Client: The target is an N-acetylmuramoyl-L-alanine amidase from Veillonellaceae, possibly just one domain of it.

Target: MAIGSLAVLPSLVPTLVRAASNETIVSEPHIVPTNLKFTETLIPRKITNLIIVHHVGGTDRDVSAAEIHQWHLANGWAGIGYHFLIHKNGMIEQGRPLYAIGAHCYGYNQTSVGICSAGDFDISFPTKNQIDSASHLIAYLCQKYGLKPDSRTVLGHRDLNQTECPGQNYYSQLEALRKKTAYFL

Starting antibody Fv: VH: QVQLQESGAELMKPGASVKLSCKTSGYIFKYKIMEWLKQRPGHGLEWVGEINPYNGNTKYNEKFKGRATFTADTSSNMAYMQLSSLTTEDSAIYYCARMDRELDLAITYWGQGTSVTVSS VL: DIVMTQSPSSLSVSAGEKVTLSCKSSQSLAAKIGSYNFLAWYQQKPGQAPKLLIYGASYRYSGVPDRFTGSGSGTDFTLTISSVQAEDLAVYYCQNTRTIPPTFGAGTKLELK

A model of the two together, with the target as the first chain:
């Protein structure tokens, strides 16, 4: 008897893990935990189809996730609204837990991950380490959520709201960031 | 348990001013924006405005600007709305409420409401 | 300001019936990208304050029974109660959650026959 089911089965079986085993595997970058306390029970994000980049803005100082957390509490949020904060040396701090709806982009928090880089990129530039960390982190997230990094999926805050965020000096590099991210994948 | 306890019913004459209170418990008062809403039969719900108890910043619906004043006292966990130059159109139930900024402009907790009646 | 129009103004149904309430906005409440819509539904029982049922047009708030389903997009939204129970007698309001001022419909009163 011909192995007609075997031909279909070997095709399915060898490719069972084909997408995961044949594709670039982007390792999770090191993320420093922060143990921040939120004033509300956070709500799970059911669908992720956007990654939105931000700067802190208003100060060019290398602020911490804890400082941003306090600022967001003062503005009535449950705490830090970004999921990640990238320091000027490229260190990634955990912000809001990744499973949760963020508070970083009005109208898009329900379906996005927010990545903030410390600085005011209307007056300074993101560092090479910040760009390297952002591209690695975004590549990891794209792999995790099945996204292709392009102008429909990796956006600046100003693409979606009336704001200057993430600052012109970062925003002008956004296409280069997308290309660098794609290189990991 | 989040609770918003509003003051009792008010009977007012046209031209007077009324001050409504909202006592809060079960959450950290200074970290949440307080909303005020008006409800008249046949007119539904209408946003009057909000106050951030942390810094005292306010926003008012243009329809009430100049007549509504919000204050907050973080030592007593109390929010207040004063409405001046009352007319019969101000007869309504007024709510204090807490918006959840995580859910855009949706309102997650409401006081029981204060009835204000303005009659000549 | 975004005008929210609800229909019908009142509705009488028997227990166990399926009901559909309509809400229309004068401007799109859809997000620029994706499928999110800036629309909330509230239930107000007699003598009580409103209670949040649905946010984002279709997401049930914590503790809301599965019989309540929000749907729709753009300018046309519905709240469906799959099997009405006695405790569902209330006025139902929709709200624009996209813009300041947040605006509400005039409500739909649900009554039992």
């Amino acid at each position: 008897m011909a192995i007609g089911s075997l031909a279909v089965l070997p095709s399915l079986v060898p490719t069972l893990v084909r997408a995961a085993s044949n594709e670039t595997i982007v390792s999770e970058p090191h993320i420093v935990p922060t143990n921040l306390k939120f004033t509300e029970t956070l709500i799970p994000r059911k669908i992720t189809n956007l990654i939105i980049v931000h700067h802190v803005g208003g100060t060019d100082r290398d602020v911490s996730a804890a400082e941003i957390h306090q600022w967001h509490l003062a503005n009535g949020w449950a705490g830090i609204g970004y999921h990640f904060l990238i320091h000027k040396n490229g260190m990634i701090e955990q912000g809001r837990p990744l499973y949760a709806i963020g508070a970083h982009c009005y109208g898009y928090n329900q379906t996005s991950v927010g990545i903030c880089s410390a600085g005011d990129f209307d007056i300074s530039f993101p560092t090479k380490n910040q760009i390297d960390s952002a591209s690695h982190l975004i590549a990891y997230l794209c792999q995790k959520y099945g996204l292709k990094p392009d102008s429909r999926t990796v956006l600046g805050h100003r693409d979606l709201n009336q704001t200057e965020c993430p600052g012109q000096n970062y925003y002008s590099q956004l296409e280069a960031l997308r290309k660098k991210t794609a290189y990991f994948l | 348990q989040v609770q918003l306890q509003e003051s009792g019913a008010e009977l007012m004459k046209p031209g007077a001013s009324v001050k409504l209170s909202c006592k809060t418990s079960g959450y950290i008062f200074k970290y949440k924006i307080m909303e005020w809403l008006k409800q008249r039969p046949g007119h539904g719900l209408e946003w009057v405005g909000e106050i951030n108890p942390y810094n005292g910043n306010t926003k008012y619906n243009e329809k009430f600007k100049g007549r509504a004043t919000f204050t907050a006292d973080t030592s007593s966990n109390m929010a207040y709305m004063q409405l001046s130059s009352l007319t019969t159109e101000d007869s309504a139930i007024y709510y204090c409420a807490r918006m959840d900024r995580e859910l855009d402009l949706a309102i997650t907790y409401w006081g029981q409401g204060t009835s204000v009646t303005v009659s000549s | 300001d975004i005008v929210m129009t609800q229909s019908p103004s009142s509705l009488s149904v028997s227990a166990g019936e399926k009901v559909t309430l309509s809400c229309k906005s004068s401007q799109s409440l859809a997000a620029k990208i994706g499928s999110y819509n800036f629309l909330a539904w509230y239930q107000q029982k007699p003598g009580q304050a409103p209670k949040l049922l649905i946010y984002g047009a279709s997401y049930r708030y914590s503790g809301v029974p599965d019989r309540f389903t929000g749907s729709g997009s753009g300018t046309d939204f519905t709240l469906t109660i799959s099997s009405v129970q006695a405790e569902d007698l209330a006025v139902y309001y929709c709200q624009n959650t996209r813009t300041i001022p947040p605006t509400f419909g005039a409500g739909t009163k649900l009554e039992l026959k």

Where is the site?

Consultant: It spans loops carrying Glu40, Gly76 to Ala78, Arg96 and Tyr106 to Gln110, plus helical residues including Leu73 to Asn75 and Leu160. Numbering is sequential along each chain, and residues without a heavy-chain or light-chain label are the target's. Every structure and binding effect here is a computed, presumably reasonable guess, not a measurement.

Client: Heavy-chain Ile33 rests on Gly76, while light-chain Tyr59 has no steady contact. Would heavy-chain Ile33Lys with light-chain Tyr59His make the binder better?

Consultant: Probably not; predicted binding looks far worse, and no reliable pose emerges. Lysine may bring an unpaired charge against the glycine, though either mutation could be responsible.

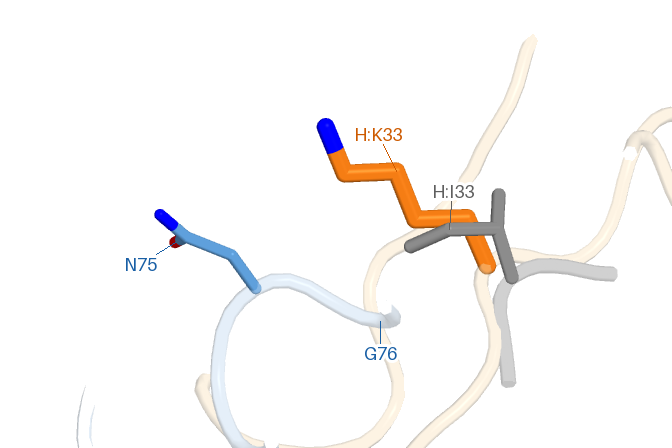
Heavy-chain Ile33Lys beside Asn75 and Gly76, with the old side chain gray, the new one orange and target residues blue. The close-ups each come from a single predicted structure, whose polar contacts are dashed; only those that persist from model to model count as bonds in the text.

Client: Light-chain Ile33 lies against Tyr108 and Leu160. How would light-chain Ile33Val, together with Tyr59Glu at that chain's idle tyrosine, change the interaction?

Consultant: It is predicted to weaken it. The valine touches Leu155 and Leu160 and hydrogen-bonds to Tyr108 through its backbone, and the glutamate pairs with Lys46. However, heavy-chain Arg101 loses Asn75 and Gly76, which may outweigh the new salt bridge.

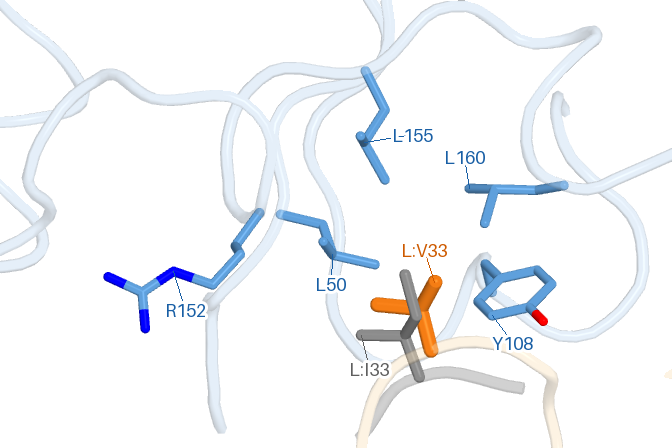
Light-chain Ile33Val with Leu50, Tyr108, Arg152, Leu155 and Leu160.

Client: Heavy-chain Asp104, in CDR-H3, sits against Tyr106. In what direction, if any, would Asp104Gly move binding?

Consultant: Sharply downward, by prediction. Glycine makes no steady contact, and light-chain contacts with Tyr106, Gly107 and Gln110 disappear too. Removing the side chain may loosen a loop that positions its neighbours.

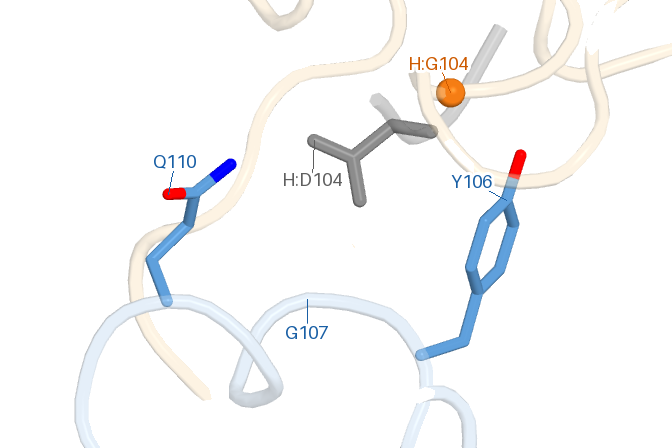
Heavy-chain Asp104Gly with Tyr106, Gly107 and Gln110.

Client: Light-chain Tyr36, in CDR-L1, leans on Gln110. Say what Tyr36Ser does to the interaction.

Consultant: It loosens the modelled interaction. Serine hydrogen-bonds to the Gly107 backbone and touches Tyr108, while heavy-chain contacts around Thr39 rearrange. Those additions apparently cannot replace a ring's broad surface.

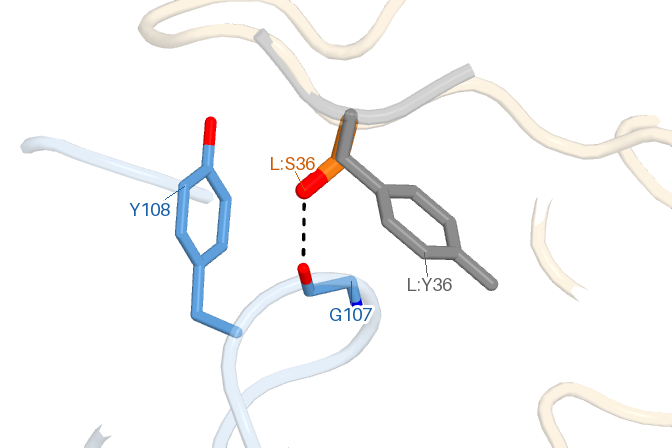
Light-chain Tyr36Ser near Gly107 and Tyr108, with the old binder laid onto the new pose.

Client: Heavy-chain Tyr54 touches Ala74. Heavy-chain Arg101 bonds to the Asn75 backbone and covers Gly76 and Trp77, while heavy-chain Glu102 bonds to the Ala78 backbone and pairs with Arg96. Would heavy-chain Tyr54Val, Arg101Met and Glu102Trp, plus light-chain Tyr36His at the Gln110 contact, improve the binder?

Consultant: Probably not; the prediction looks much worse, with no dependable pose. Methionine and tryptophan cannot reproduce the charged groups anchoring CDR-H3, a plausible cause, although no mutation is isolated.

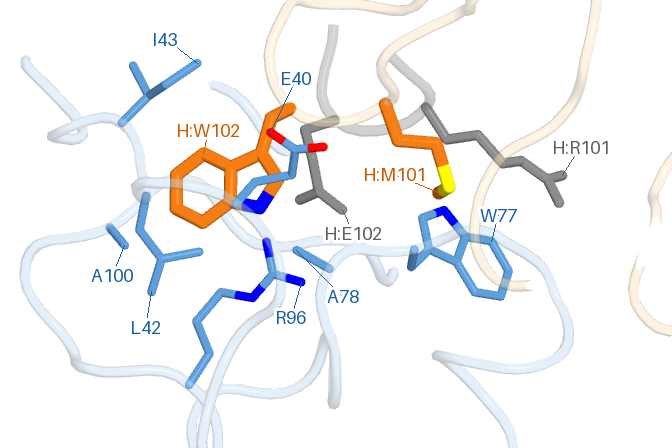
Heavy-chain Glu102Trp and Arg101Met, laid onto the earlier pose, near Glu40, Ile43, Trp77, Ala78 and Arg96.

Client: Heavy-chain Asp104 meets Tyr106, and light-chain framework residue Tyr55 grazes Ile43, Ile101 and Gln110. How would heavy-chain Asp104Arg with light-chain Tyr55Ile change the interaction?

Consultant: It would greatly weaken predicted binding, leaving the pose uncertain. Given the glycine result, this heavy-chain position may need aspartate's compact polar group, but the framework change could also matter.

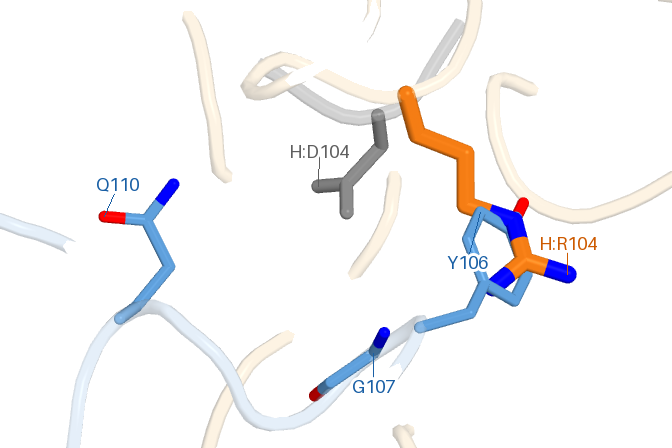
Heavy-chain Asp104Arg, laid onto the earlier pose, with Tyr106, Gly107 and Gln110.

Client: Heavy-chain Glu102 holds Arg96 and the Ala78 backbone. Which way, if any, would Glu102Asp move binding?

Consultant: Upward, by prediction, so this variant becomes the parent sequence. Aspartate keeps both bonds and also nestles against Ala78, while the heavy-chain Asp104 backbone gains a hydrogen bond to Tyr106. The same charge on a shorter side chain probably seats the loop closer.

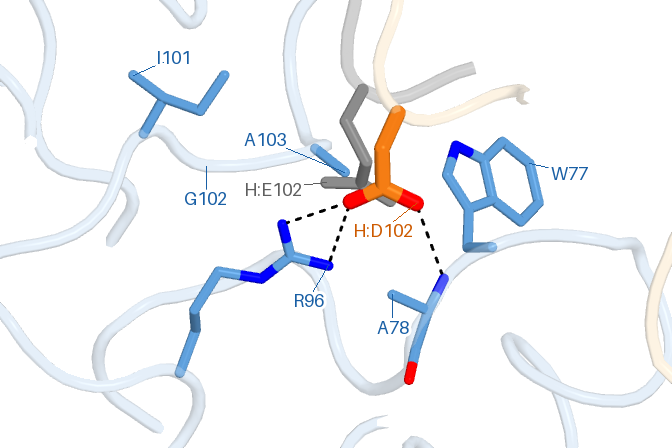
Heavy-chain Glu102Asp with Trp77, Ala78, Arg96 and Ile101 to Ala103.

Client: Light-chain Phe38 covers Tyr106 and Gly107. Say what Phe38Ile does to the interaction.

Consultant: It loosens the computed interaction. Isoleucine retains Tyr106 but loses Gly107. Glycine leaves its backbone exposed, and a flat ring probably covers that better than a branched side chain.

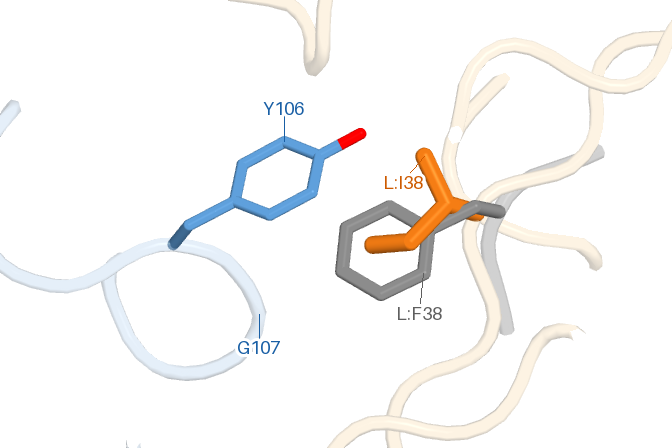
Light-chain Phe38Ile with Tyr106 and Gly107.

Client: In the parent sequence, heavy-chain Tyr31 contacts Gln70 and Leu73, heavy-chain Tyr54 contacts Ala74, and heavy-chain Asp102 holds Ala78 and Arg96. Light-chain Ile33 meets Tyr108 and Leu160. Would heavy-chain Tyr31Ile, Tyr54Phe and Asp102Tyr with light-chain Ile33Thr make a better binder?

Consultant: Probably not; it looks far worse in prediction, and no trustworthy pose forms. Again an aromatic replaces the acid facing Arg96, removing the charge pairing and adding bulk. That is suggestive, but the other mutations share the suspicion.

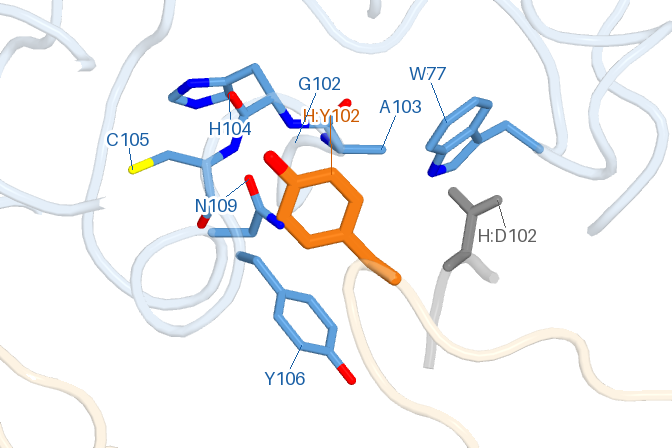
Heavy-chain Asp102Tyr, laid onto the earlier pose, with Trp77, Gly102 to Tyr106 and Asn109.

Client: Light-chain Ile33 bonds to Tyr108 through its backbone and touches Leu160, and light-chain Tyr36 now rests on Gly107. How would Ile33Val with Tyr36His change the interaction?

Consultant: It is expected to weaken it. Both replacements keep those contacts, so the contacts don't explain the decline. Smaller side chains may simply cover this patch less fully.

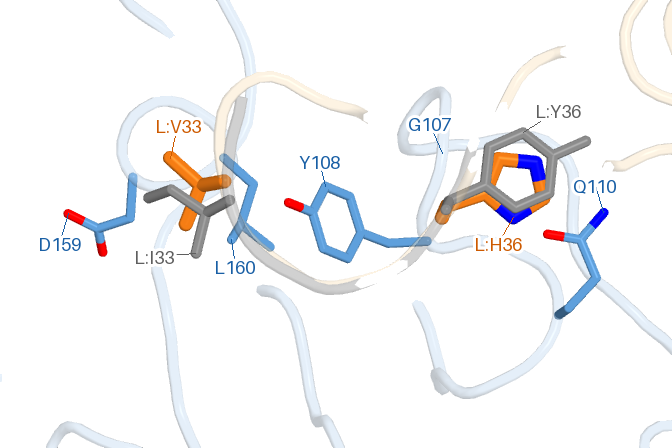
Light-chain Ile33Val and Tyr36His with Gly107, Tyr108, Gln110, Asp159 and Leu160.

Client: Heavy-chain Arg101 lies along Asn75 to Trp77, and heavy-chain Leu103 brushes Ile43. In what direction would Arg101Lys with Leu103Lys move binding?

Consultant: Steeply downward in the model. Heavy-chain Lys101 abandons that stretch for Tyr106, heavy-chain Lys103 pairs with Glu40, and heavy-chain Asp102 stops packing against Ala78. The new salt bridge may pull CDR-H3 out of place.

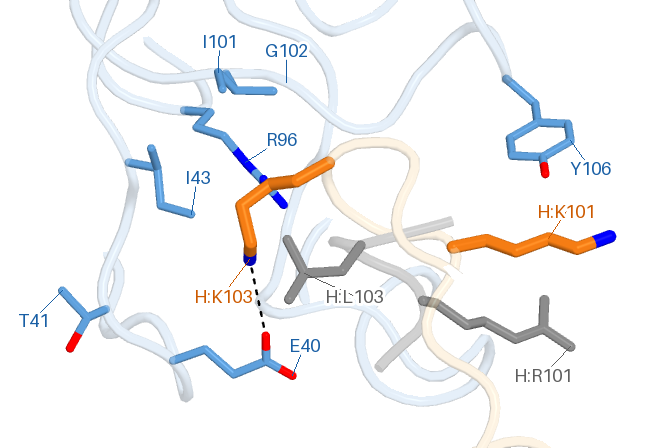
Heavy-chain Arg101Lys and Leu103Lys near Glu40, Ile43, Arg96, Ile101 and Tyr106.

Client: Light-chain Ala31 touches Tyr108, light-chain Tyr36 touches Gly107, and light-chain Thr99 has no regular partner. Say what light-chain Ala31Val, Tyr36Phe and Thr99Asn do alongside heavy-chain Arg101Lys, at the Asn75 to Trp77 contact.

Consultant: They tighten the predicted interaction, and all are carried forward. This time lysine keeps the Asn75 backbone bond and lies along Asn75 to Trp77, casting suspicion on heavy-chain Leu103Lys in the previous variant. Valine adds Gly107, phenylalanine adds Gln110, and asparagine has no steady contact. Heavy-chain Asp104 trades Tyr106 for a hydrogen bond to Gln110. Fuller nonpolar coverage may help, but no single mutation earns the credit.

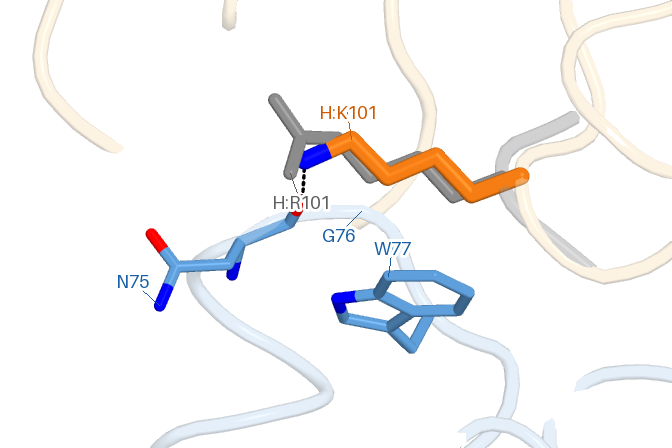
Heavy-chain Arg101Lys with Asn75, Gly76 and Trp77.

Client: Heavy-chain Ile33 now only skims Asn75 and Gly76, while light-chain Ile33 still meets Tyr108 and Leu160. Would heavy-chain Ile33Phe with light-chain Ile33Val make the binder better?

Consultant: Probably not; predicted binding looks about unchanged, so the parent sequence stays. Phenylalanine settles onto Asn75 and Gly76, and heavy-chain Lys101 gains another hydrogen bond to Asn75, but valine loses Leu160. A gain and a loss may cancel.

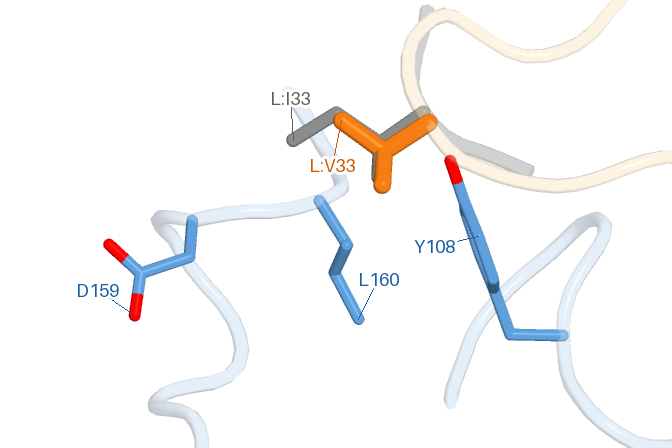
Light-chain Ile33Val with Tyr108, Asp159 and Leu160.

Client: Heavy-chain Leu105 lies against Tyr106. How would Leu105Arg, with heavy-chain Ile33Phe at that glancing Asn75 and Gly76 contact, change the interaction?

Consultant: It is predicted to strengthen it, and both mutations join the parent sequence. The ring again covers Asn75 and Gly76 and the extra lysine bond returns, though heavy-chain Lys32 loses its Glu40 salt bridge. Arginine stays against Tyr106, and its positive group may suit the aromatic ring. Keeping light-chain Ile33 could also explain the difference from the previous variant.

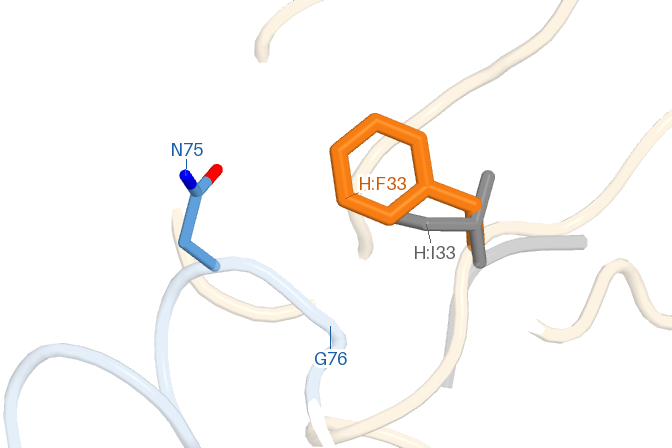
Heavy-chain Ile33Phe with Asn75 and Gly76.

Client: Heavy-chain Ile28 grazes Thr39, and heavy-chain Phe33 covers Asn75 and Gly76. Light-chain Phe38 covers Tyr106 and Gly107, and light-chain Tyr55 brushes Ile43 and Gln110. Which way would heavy-chain Ile28Leu and Phe33Glu with light-chain Phe38Val and Tyr55Lys move binding?

Consultant: Far downward, by prediction, with no credible pose. Both glycines lose their covering rings, and new charges arrive without obvious partners. Any of these could contribute.

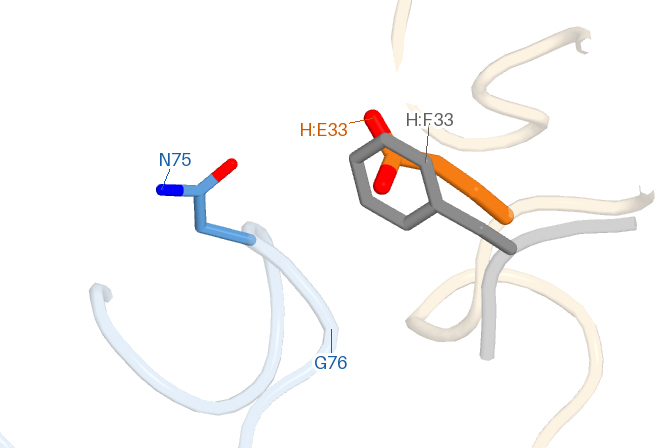
Heavy-chain Phe33Glu, laid onto the earlier pose, with Asn75 and Gly76.

Client: Which design is best overall?

Consultant: The one with heavy-chain Ile33Phe, Arg101Lys, Glu102Asp and Leu105Arg, and light-chain Ala31Val, Tyr36Phe and Thr99Asn. It is predicted to bind far better than the start, with a confidently modelled interface.

Final design: VH: QVQLQESGAELMKPGASVKLSCKTSGYIFKYKFMEWLKQRPGHGLEWVGEINPYNGNTKYNEKFKGRATFTADTSSNMAYMQLSSLTTEDSAIYYCARMDKDLDRAITYWGQGTSVTVSS VL: DIVMTQSPSSLSVSAGEKVTLSCKSSQSLAVKIGSFNFLAWYQQKPGQAPKLLIYGASYRYSGVPDRFTGSGSGTDFTLTISSVQAEDLAVYYCQNTRNIPPTFGAGTKLELK

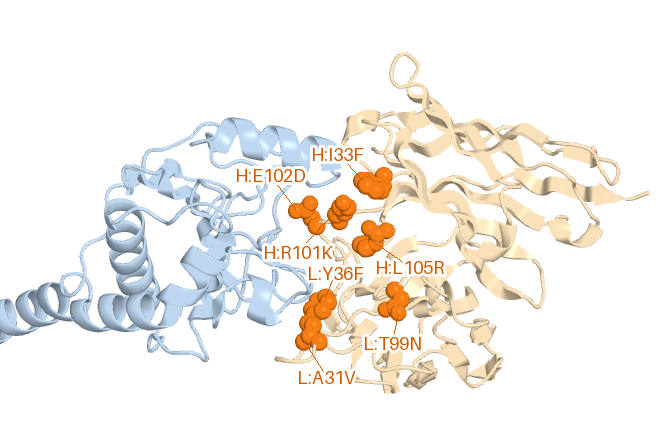
The final complex, with the target pale blue, the binder pale orange and side chains differing from the start as orange spheres.

Client: What does this target want from a binder?

Consultant: The predictions favor a short acid at heavy-chain 102 for Arg96 and Ala78, the only improvement traced to a single mutation. Around it, they favor a long, positive hydrogen-bond donor at heavy-chain 101 and a ring at heavy-chain 33 for Asn75 and Gly76. Heavy-chain Arg98 pairs with Glu40, and heavy-chain Leu103 meets Ile43.

Along Tyr106 to Gln110, they favor heavy-chain Asp104 and Arg105, rings at light-chain 36 and 38, and valine at light-chain 31, with light-chain Ile33 reaching Leu160.

They disfavor stripping the side chain from heavy-chain 104 or shrinking those light-chain rings. Less certainly, since these mutations come in combinations, they argue against aromatics at heavy-chain 102, charges at heavy-chain 33 or 103, and new salt bridges gained at the expense of CDR-H3's hold on Asn75 to Ala78.